# A nanobody against an Emticicia adhesin

The target is an adhesin from Emticicia, or possibly one domain of it.

Target sequence: MIVFTPEAKKEILRTFSSPGIPDGYALRVGMKGGACSGSYLLGLDKASVHDEVYEIEGVVVVIDRRHLMYVIGTKIDYTQTDAGAGFVIMKE

The binder is a 124-residue nanobody, numbered sequentially along its chain rather than by an antibody scheme.

Starting design: QVQLVESGGGSVQAGGSLRLSCAASGSLSSFNSIAWFRQAPGKGREGVAVIDDGTYYADAVKGRFTISQDNAKNTLYLQMNSLKPEDTAMYYCAASPVMVTPNLDYIDFLFGYWGQGTQVTVSS

A model of the two together, with the target as the first chain:
Amino acid sequence: MIVFTPEAKKEILRTFSSPGIPDGYALRVGMKGGACSGSYLLGLDKASVHDEVYEIEGVVVVIDRRHLMYVIGTKIDYTQTDAGAGFVIMKE
Amino acid sequence: QVQLVESGGGSVQAGGSLRLSCAASGSLSSFNSIAWFRQAPGKGREGVAVIDDGTYYADAVKGRFTISQDNAKNTLYLQMNSLKPEDTAMYYCAASPVMVTPNLDYIDFLFGYWGQGTQVTVSS
Repeated sequence: MIVFTPEAKKEILRTFSSPGIPDGYALRVGMKGGACSGSYLLGLDKASVHDEVYEIEGVVVVIDRRHLMYVIGTKIDYTQTDAGAGFVIMKE
Repeated sequence: QVQLVESGGGSVQAGGSLRLSCAASGSLSSFNSIAWFRQAPGKGREGVAVIDDGTYYADAVKGRFTISQDNAKNTLYLQMNSLKPEDTAMYYCAASPVMVTPNLDYIDFLFGYWGQGTQVTVSS
């Protein structure tokens, strides 16, 4: 299961409250790159037939079935550092 | 703290070219996504071009704009050719620790590092 920190959930929910986002968009959590060195990706996307759809702490999340084994058990955080702000995804 | 500073904006007639630059005070290689966004008056900020594991472009700029990166100079570029009045906007350099979906719609919330912007004005 994916876990959101309070900071990440706040940023995501604020985005979905924006009036500019069309209905049907959800948070895409997935993978990019090679099998052993793949990187996590985020985005807004509509669910397709290849996706599993979850509601996690009020956030609708879409995950391509091919990516499920890599993204389950991850934590999504939003951090503010000296370098700036941003989302990070890490394994628990 | 990483600062991003855009330059190279200006006024140009339709059909012309401009090259935007984004200088970073920290290492750009520490980010998984680096991008150009634009915002026209009265409109939302939209993704123009992104570098992560490849290069990705908004449909409106494909074939006309090229994003590139020079890690030795810690600089991101946007080469803008065949400019149209519709390209008139404030252009922003941005960076993110995560990779983003190839569809550039509504990805601005994923970017937490932003420049102040450089204005591009294309007259007919």

The site consists mainly of target strands around Y40–L44 and G84–I89, bordered by helix residue T15 and loops carrying P22, Y25 and K32. The nanobody approaches chiefly through CDR3, whose backbone hydrogen-bonds to the first of these strands.

All structures and effects here are model predictions, untested by experiment. Each round mutates the binder and compares it with the working design, the best so far.

## Round 1: F109L

F109L in CDR3 is predicted to impair binding and is dropped. Phenylalanine lies against target T15, L44 and F87, while leucine reaches only T15. New hydrogen bonds from binder D105 and Y106 apparently cannot offset the lost hydrophobic contact.

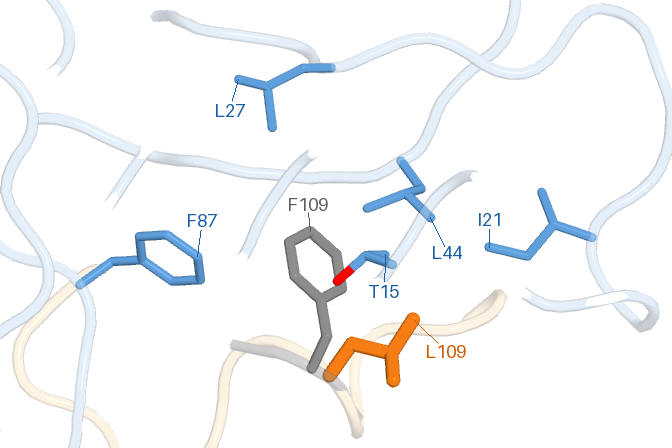
F109L near target T15, L44 and F87, with the old side chain gray, the new one orange and target residues blue. Each close-up shows one of several predicted models, with close polar atoms joined by dashes; the text follows the consensus of the predictions, so the two can differ.

## Round 2: P97N

P97N in CDR3 raises predicted affinity and enters the working design. Proline rests on target G86, whereas asparagine only grazes F87 and V88. Binder V98 gains contact with target L42, so removing the rigid proline may let the loop settle better.

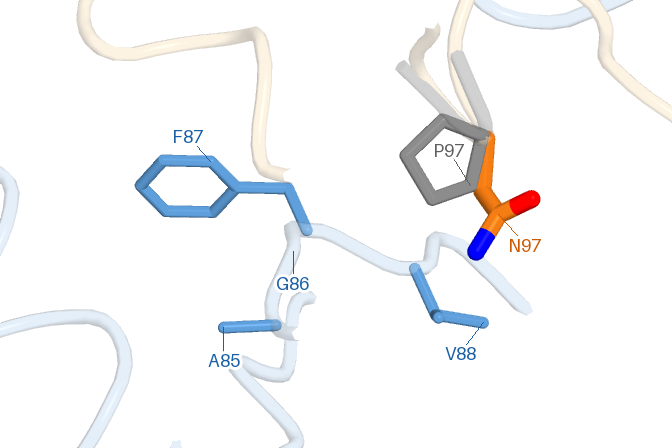
P97N beside target G86, F87 and V88.

## Round 3: L110R

L110R in CDR3 ranks far lower and is discarded. Leucine sits against target L42 and F87; with arginine, the complex cannot be placed reliably. A long, charged side chain probably suits this nonpolar surface poorly.

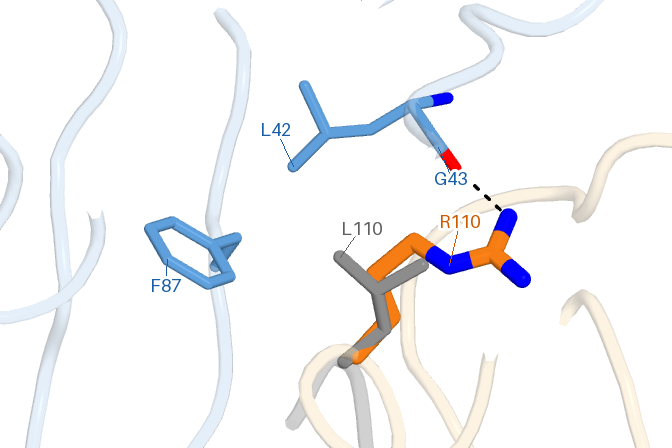
L110R near target L42 and F87.

## Round 4: D53E+Y106N+G112W

Predicted affinity falls sharply with D53E+Y106N+G112W, and the set is dropped. In CDR2, E53 still touches target K32 but loses the salt bridge. In CDR3, N106 keeps target I21 but gives up P22, Y25 and L44, while W112 spreads across target A85–V88. The added surface does not rescue the design, and no single mutation can be blamed.

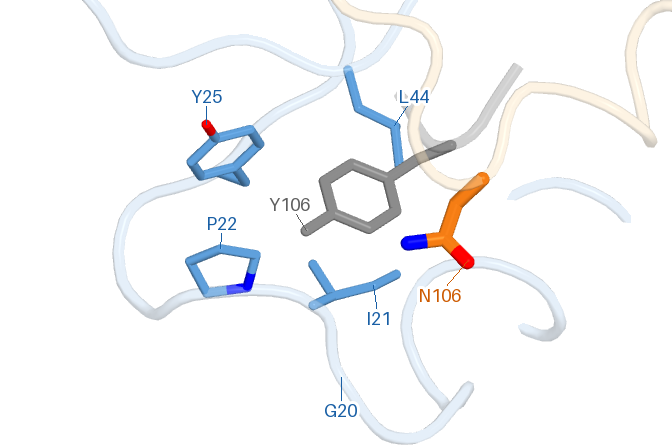
Y106N near target I21, P22, Y25 and L44.

## Round 5: F109L

F109L, now alongside N97, again scores below the working design and is not kept. Leucine once more retains target T15 and loses L44 and F87, which suggests that the ring's reach matters in both backgrounds.

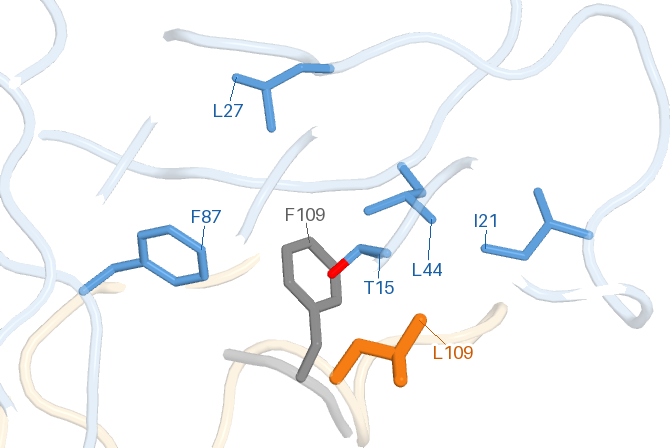
F109L near target T15, L44 and F87.

## Round 6: F109S

F109S is predicted to impair binding severely, so phenylalanine stays. Serine, like leucine, touches only target T15. Being smaller and polar, it presumably covers even less of the hydrophobic patch.

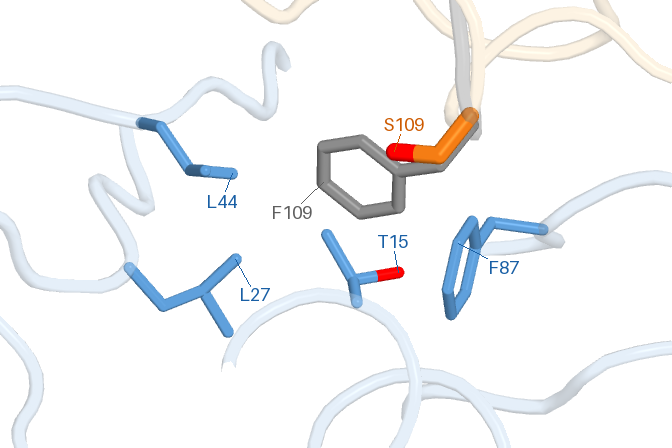
F109S near target T15, L44 and F87.

## Round 7: N32D

N32D in CDR1 leaves predicted affinity about level and is not adopted. The asparagine only brushes target S39, and aspartate makes no lasting contact, so little seems to be at stake.

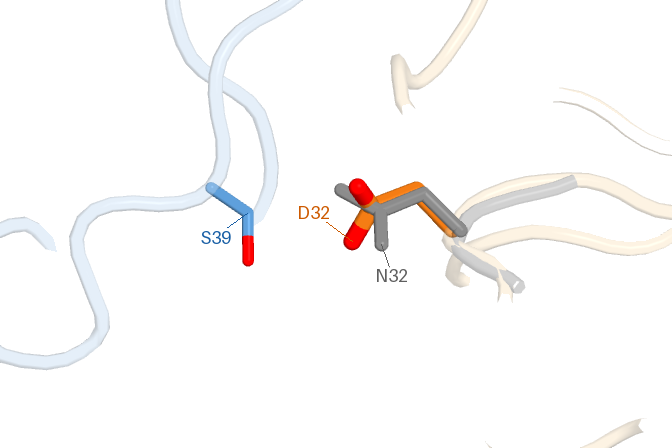
N32D near target S39.

## Round 8: N103S

N103S in CDR3 ranks about even, and the working design stands. The shorter serine gives up a faint contact with target Y25 that appears dispensable.

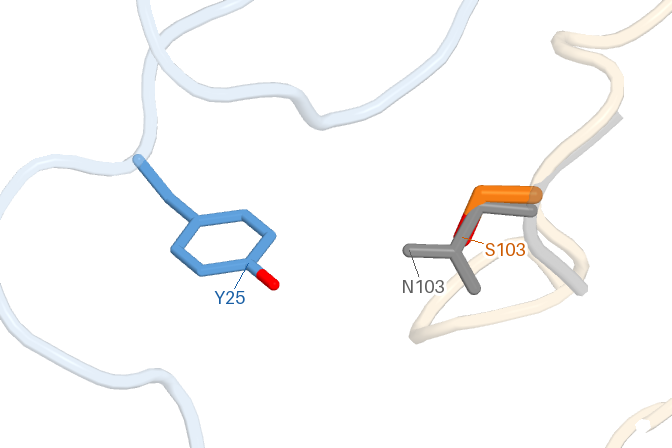
N103S near target Y25.

## Round 9: L110V

L110V is predicted to improve binding and is carried forward. Valine keeps target L42 and releases F87, while neighboring binder F109 gains target L27 and G43. A smaller, still nonpolar side chain may give that ring room to seat more fully.

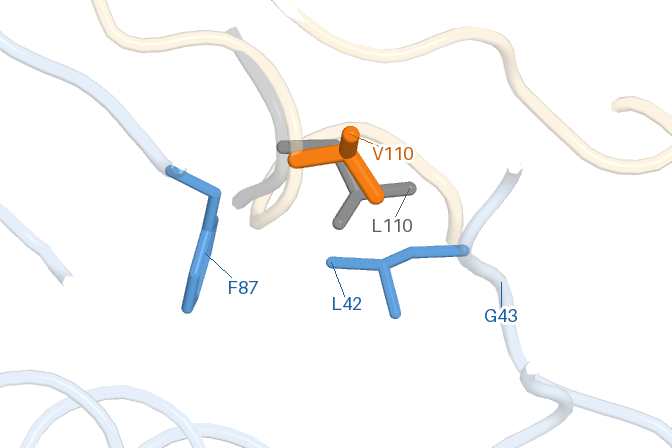
L110V beside target L42, G43 and F87.

## Round 10: M99Y

M99Y in CDR3 scores below the working design and is dropped. Tyrosine preserves methionine's contacts with target K32, S39 and L41 and its backbone hydrogen bonds to Y40 and L42, and it also leans on Y40. These contacts do not explain the decline.

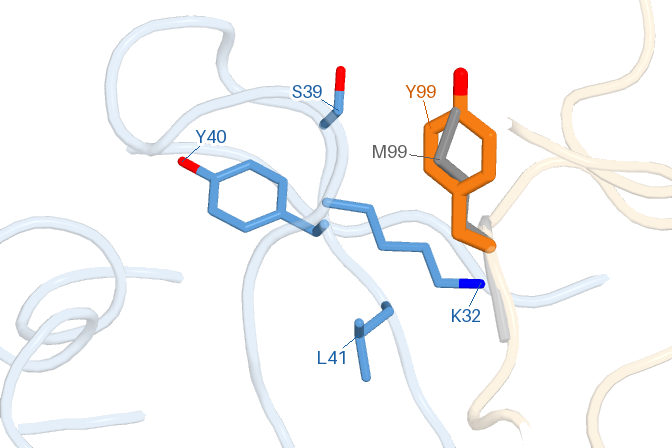
M99Y among target K32, S39, Y40 and L41.

## Round 11: Y56A+M99L+T101L

Predicted affinity falls with Y56A+M99L+T101L, and none is kept. A56 in CDR2 loses touch with target K32, while L99 reproduces methionine's contacts. In CDR3, L101 trades target R28 for L41 and D45 and loses the backbone hydrogen bond to L42. Weaker strand pairing is a plausible cause, though not isolated here.

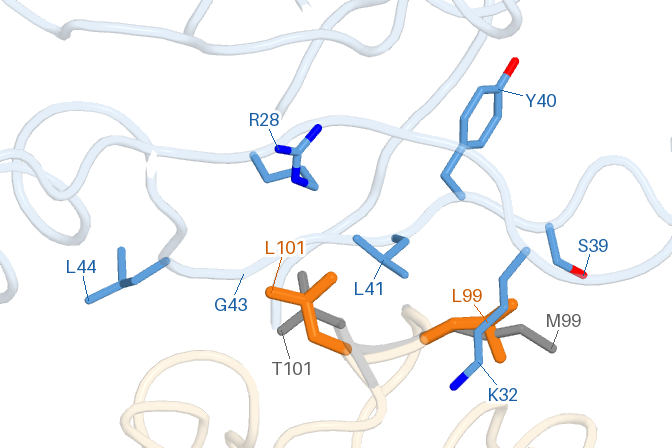
M99L and T101L near target R28, K32, L41 and G43.

## Round 12: N97G+V100R+Y113D

The CDR3 set N97G+V100R+Y113D ranks far lower and is discarded. G97 skims target F87 as asparagine does, but R100 loses valine's backbone hydrogen bond to target K32. D113 gives up target A83, stays against G84 and hydrogen-bonds to the A85 backbone. Binder D52 also loses its salt bridge to K32, and V110 leaves target L42, so the cost may be spread across the interface.

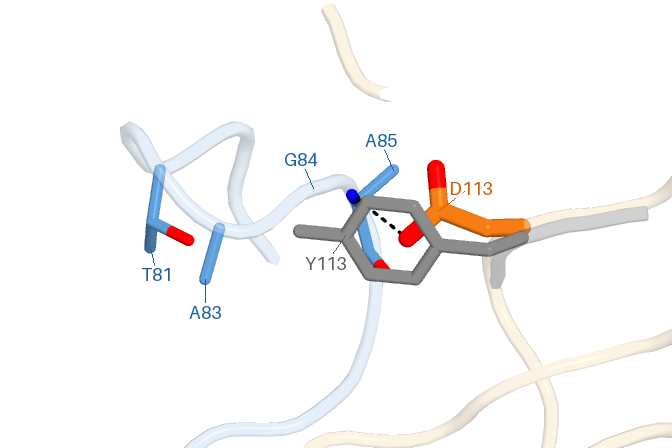
Y113D beside target A83, G84 and A85.

## Round 13: V98T+P102D+Y113N

V98T+P102D+Y113N, all in CDR3, scores above the working design and replaces it. T98 keeps target F87 and I89 but releases L42. D102 turns a glancing contact with target K32 into a salt bridge. N113 exchanges tyrosine's cover of target A83–A85 for a hydrogen bond to the A83 backbone. Binder V2 now pairs with the backbone of target D82, and binder F31 meets A83, perhaps because the bulky ring is gone. The credit belongs to the set.

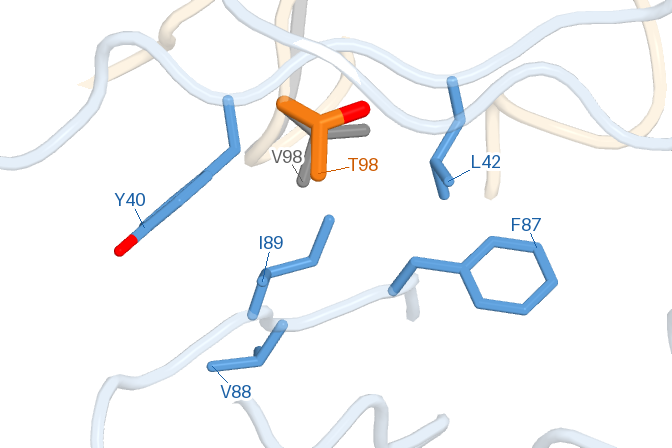
V98T near target L42, F87 and I89.

## Round 14: D102I

Predicted affinity hardly moves with D102I, so aspartate remains. Isoleucine loses the salt bridge and only brushes target K32. The bridge therefore seems unlikely to account for the preceding gain.

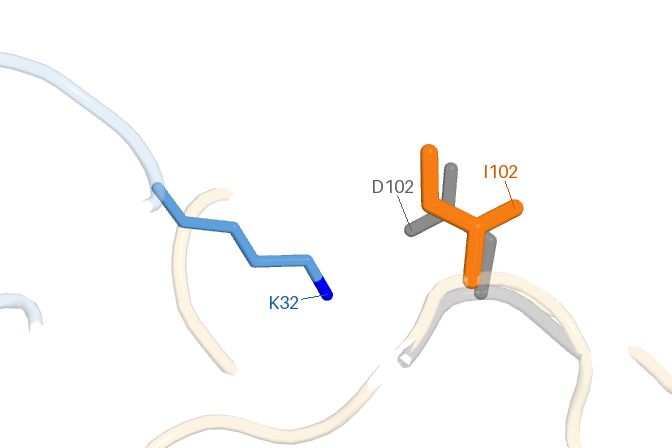
D102I near target K32.

## Round 15: Y106F

Y106F ranks level with the working design and is not adopted. Both rings lie against target I21, P22, Y25 and L44, suggesting that the hydroxyl contributes little.

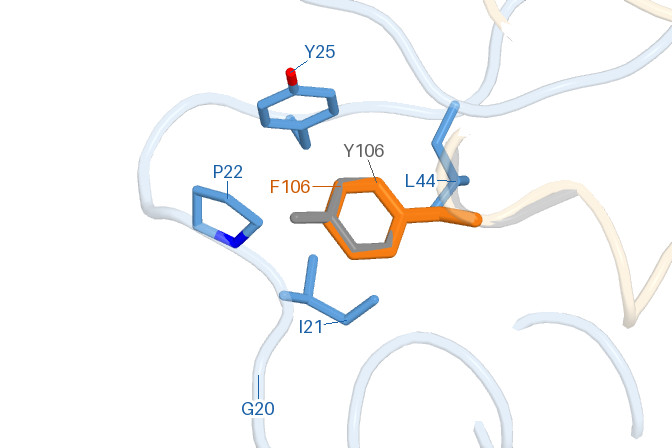
Y106F against target I21, P22, Y25 and L44.

## Round 16: F109Y

F109Y is predicted to weaken binding and is dropped. Tyrosine keeps target T15, L27, G43, L44 and F87 and adds a hydrogen bond to the G43 backbone. Binder T98, however, trades its nonpolar contacts with target F87 and I89 for L41, L42 and a hydrogen bond to the F87 backbone. That rearrangement, or burying a hydroxyl, may cost more than the new bonds return.

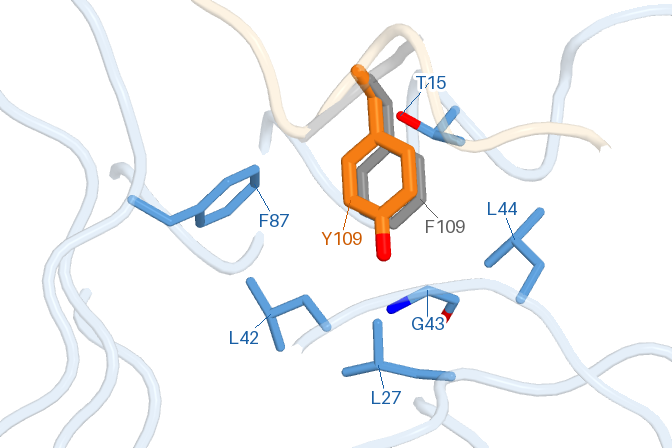
F109Y among target T15, L27, G43, L44 and F87.

## Round 17: T101V+Y106L+V110G

T101V+Y106L+V110G scores far below the working design and is discarded, and the binder shifts position. V101 moves to target L44 and D45, losing its backbone bond to L42. L106 disengages, with binder L104 taking over much of its patch, and G110 leaves target L42 for faint contacts elsewhere. The links from binder V2 to target D82 and binder D52 to target K32 also break. Several anchors go together, so their shares are unclear.

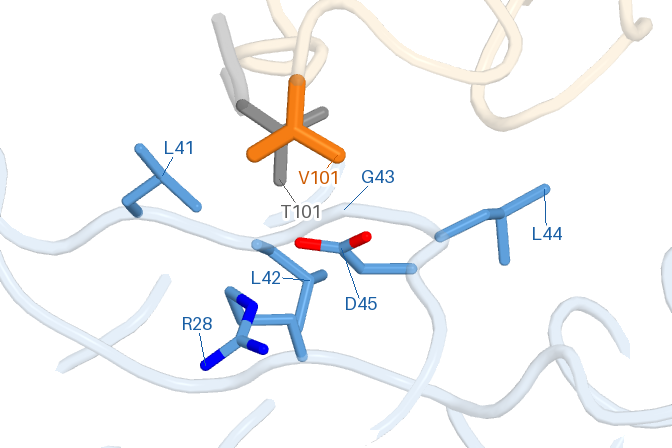
T101V near target R28, L42, L44 and D45.

## The resulting design

The best design comes from round 13 and carries P97N+V98T+P102D+L110V+Y113N. It ranks far above the start, and its interface is predicted with confidence.

Final sequence: QVQLVESGGGSVQAGGSLRLSCAASGSLSSFNSIAWFRQAPGKGREGVAVIDDGTYYADAVKGRFTISQDNAKNTLYLQMNSLKPEDTAMYYCAASNTMVTDNLDYIDFVFGNWGQGTQVTVSS

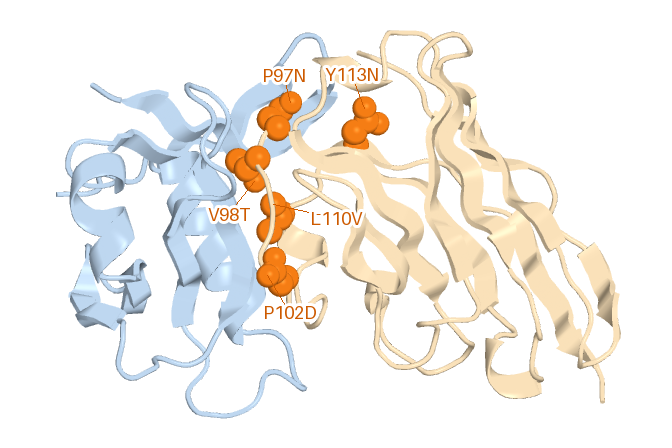
The final complex, with the target pale blue, the binder pale orange and side chains that differ from the start as orange spheres.

## What this target wants

The predictions favor a CDR3 that pairs with the target's Y40–L42 strand through the backbones of M99 and T101. Beside it, they favor phenylalanine at 109 on the patch formed by target T15, L27, L44 and F87, with a compact nonpolar valine at 110. Either tyrosine or phenylalanine serves at 106, against target P22 and Y25.

Asparagine is preferred to proline at 97, and T98, D102 and N113 are favored as a group. Target K32 is held by binder D52, D53 and the V100 backbone, but an extra salt bridge from 102 appears optional. Binder positions 32 and 103 tolerate the small changes tried.

The predictions argue against leucine, serine or tyrosine at 109, arginine at 110 and tyrosine at 99. Combinations that lose the ring at 106 or the backbone bonds from 100 or 101 also fare poorly, even when they add contacts elsewhere.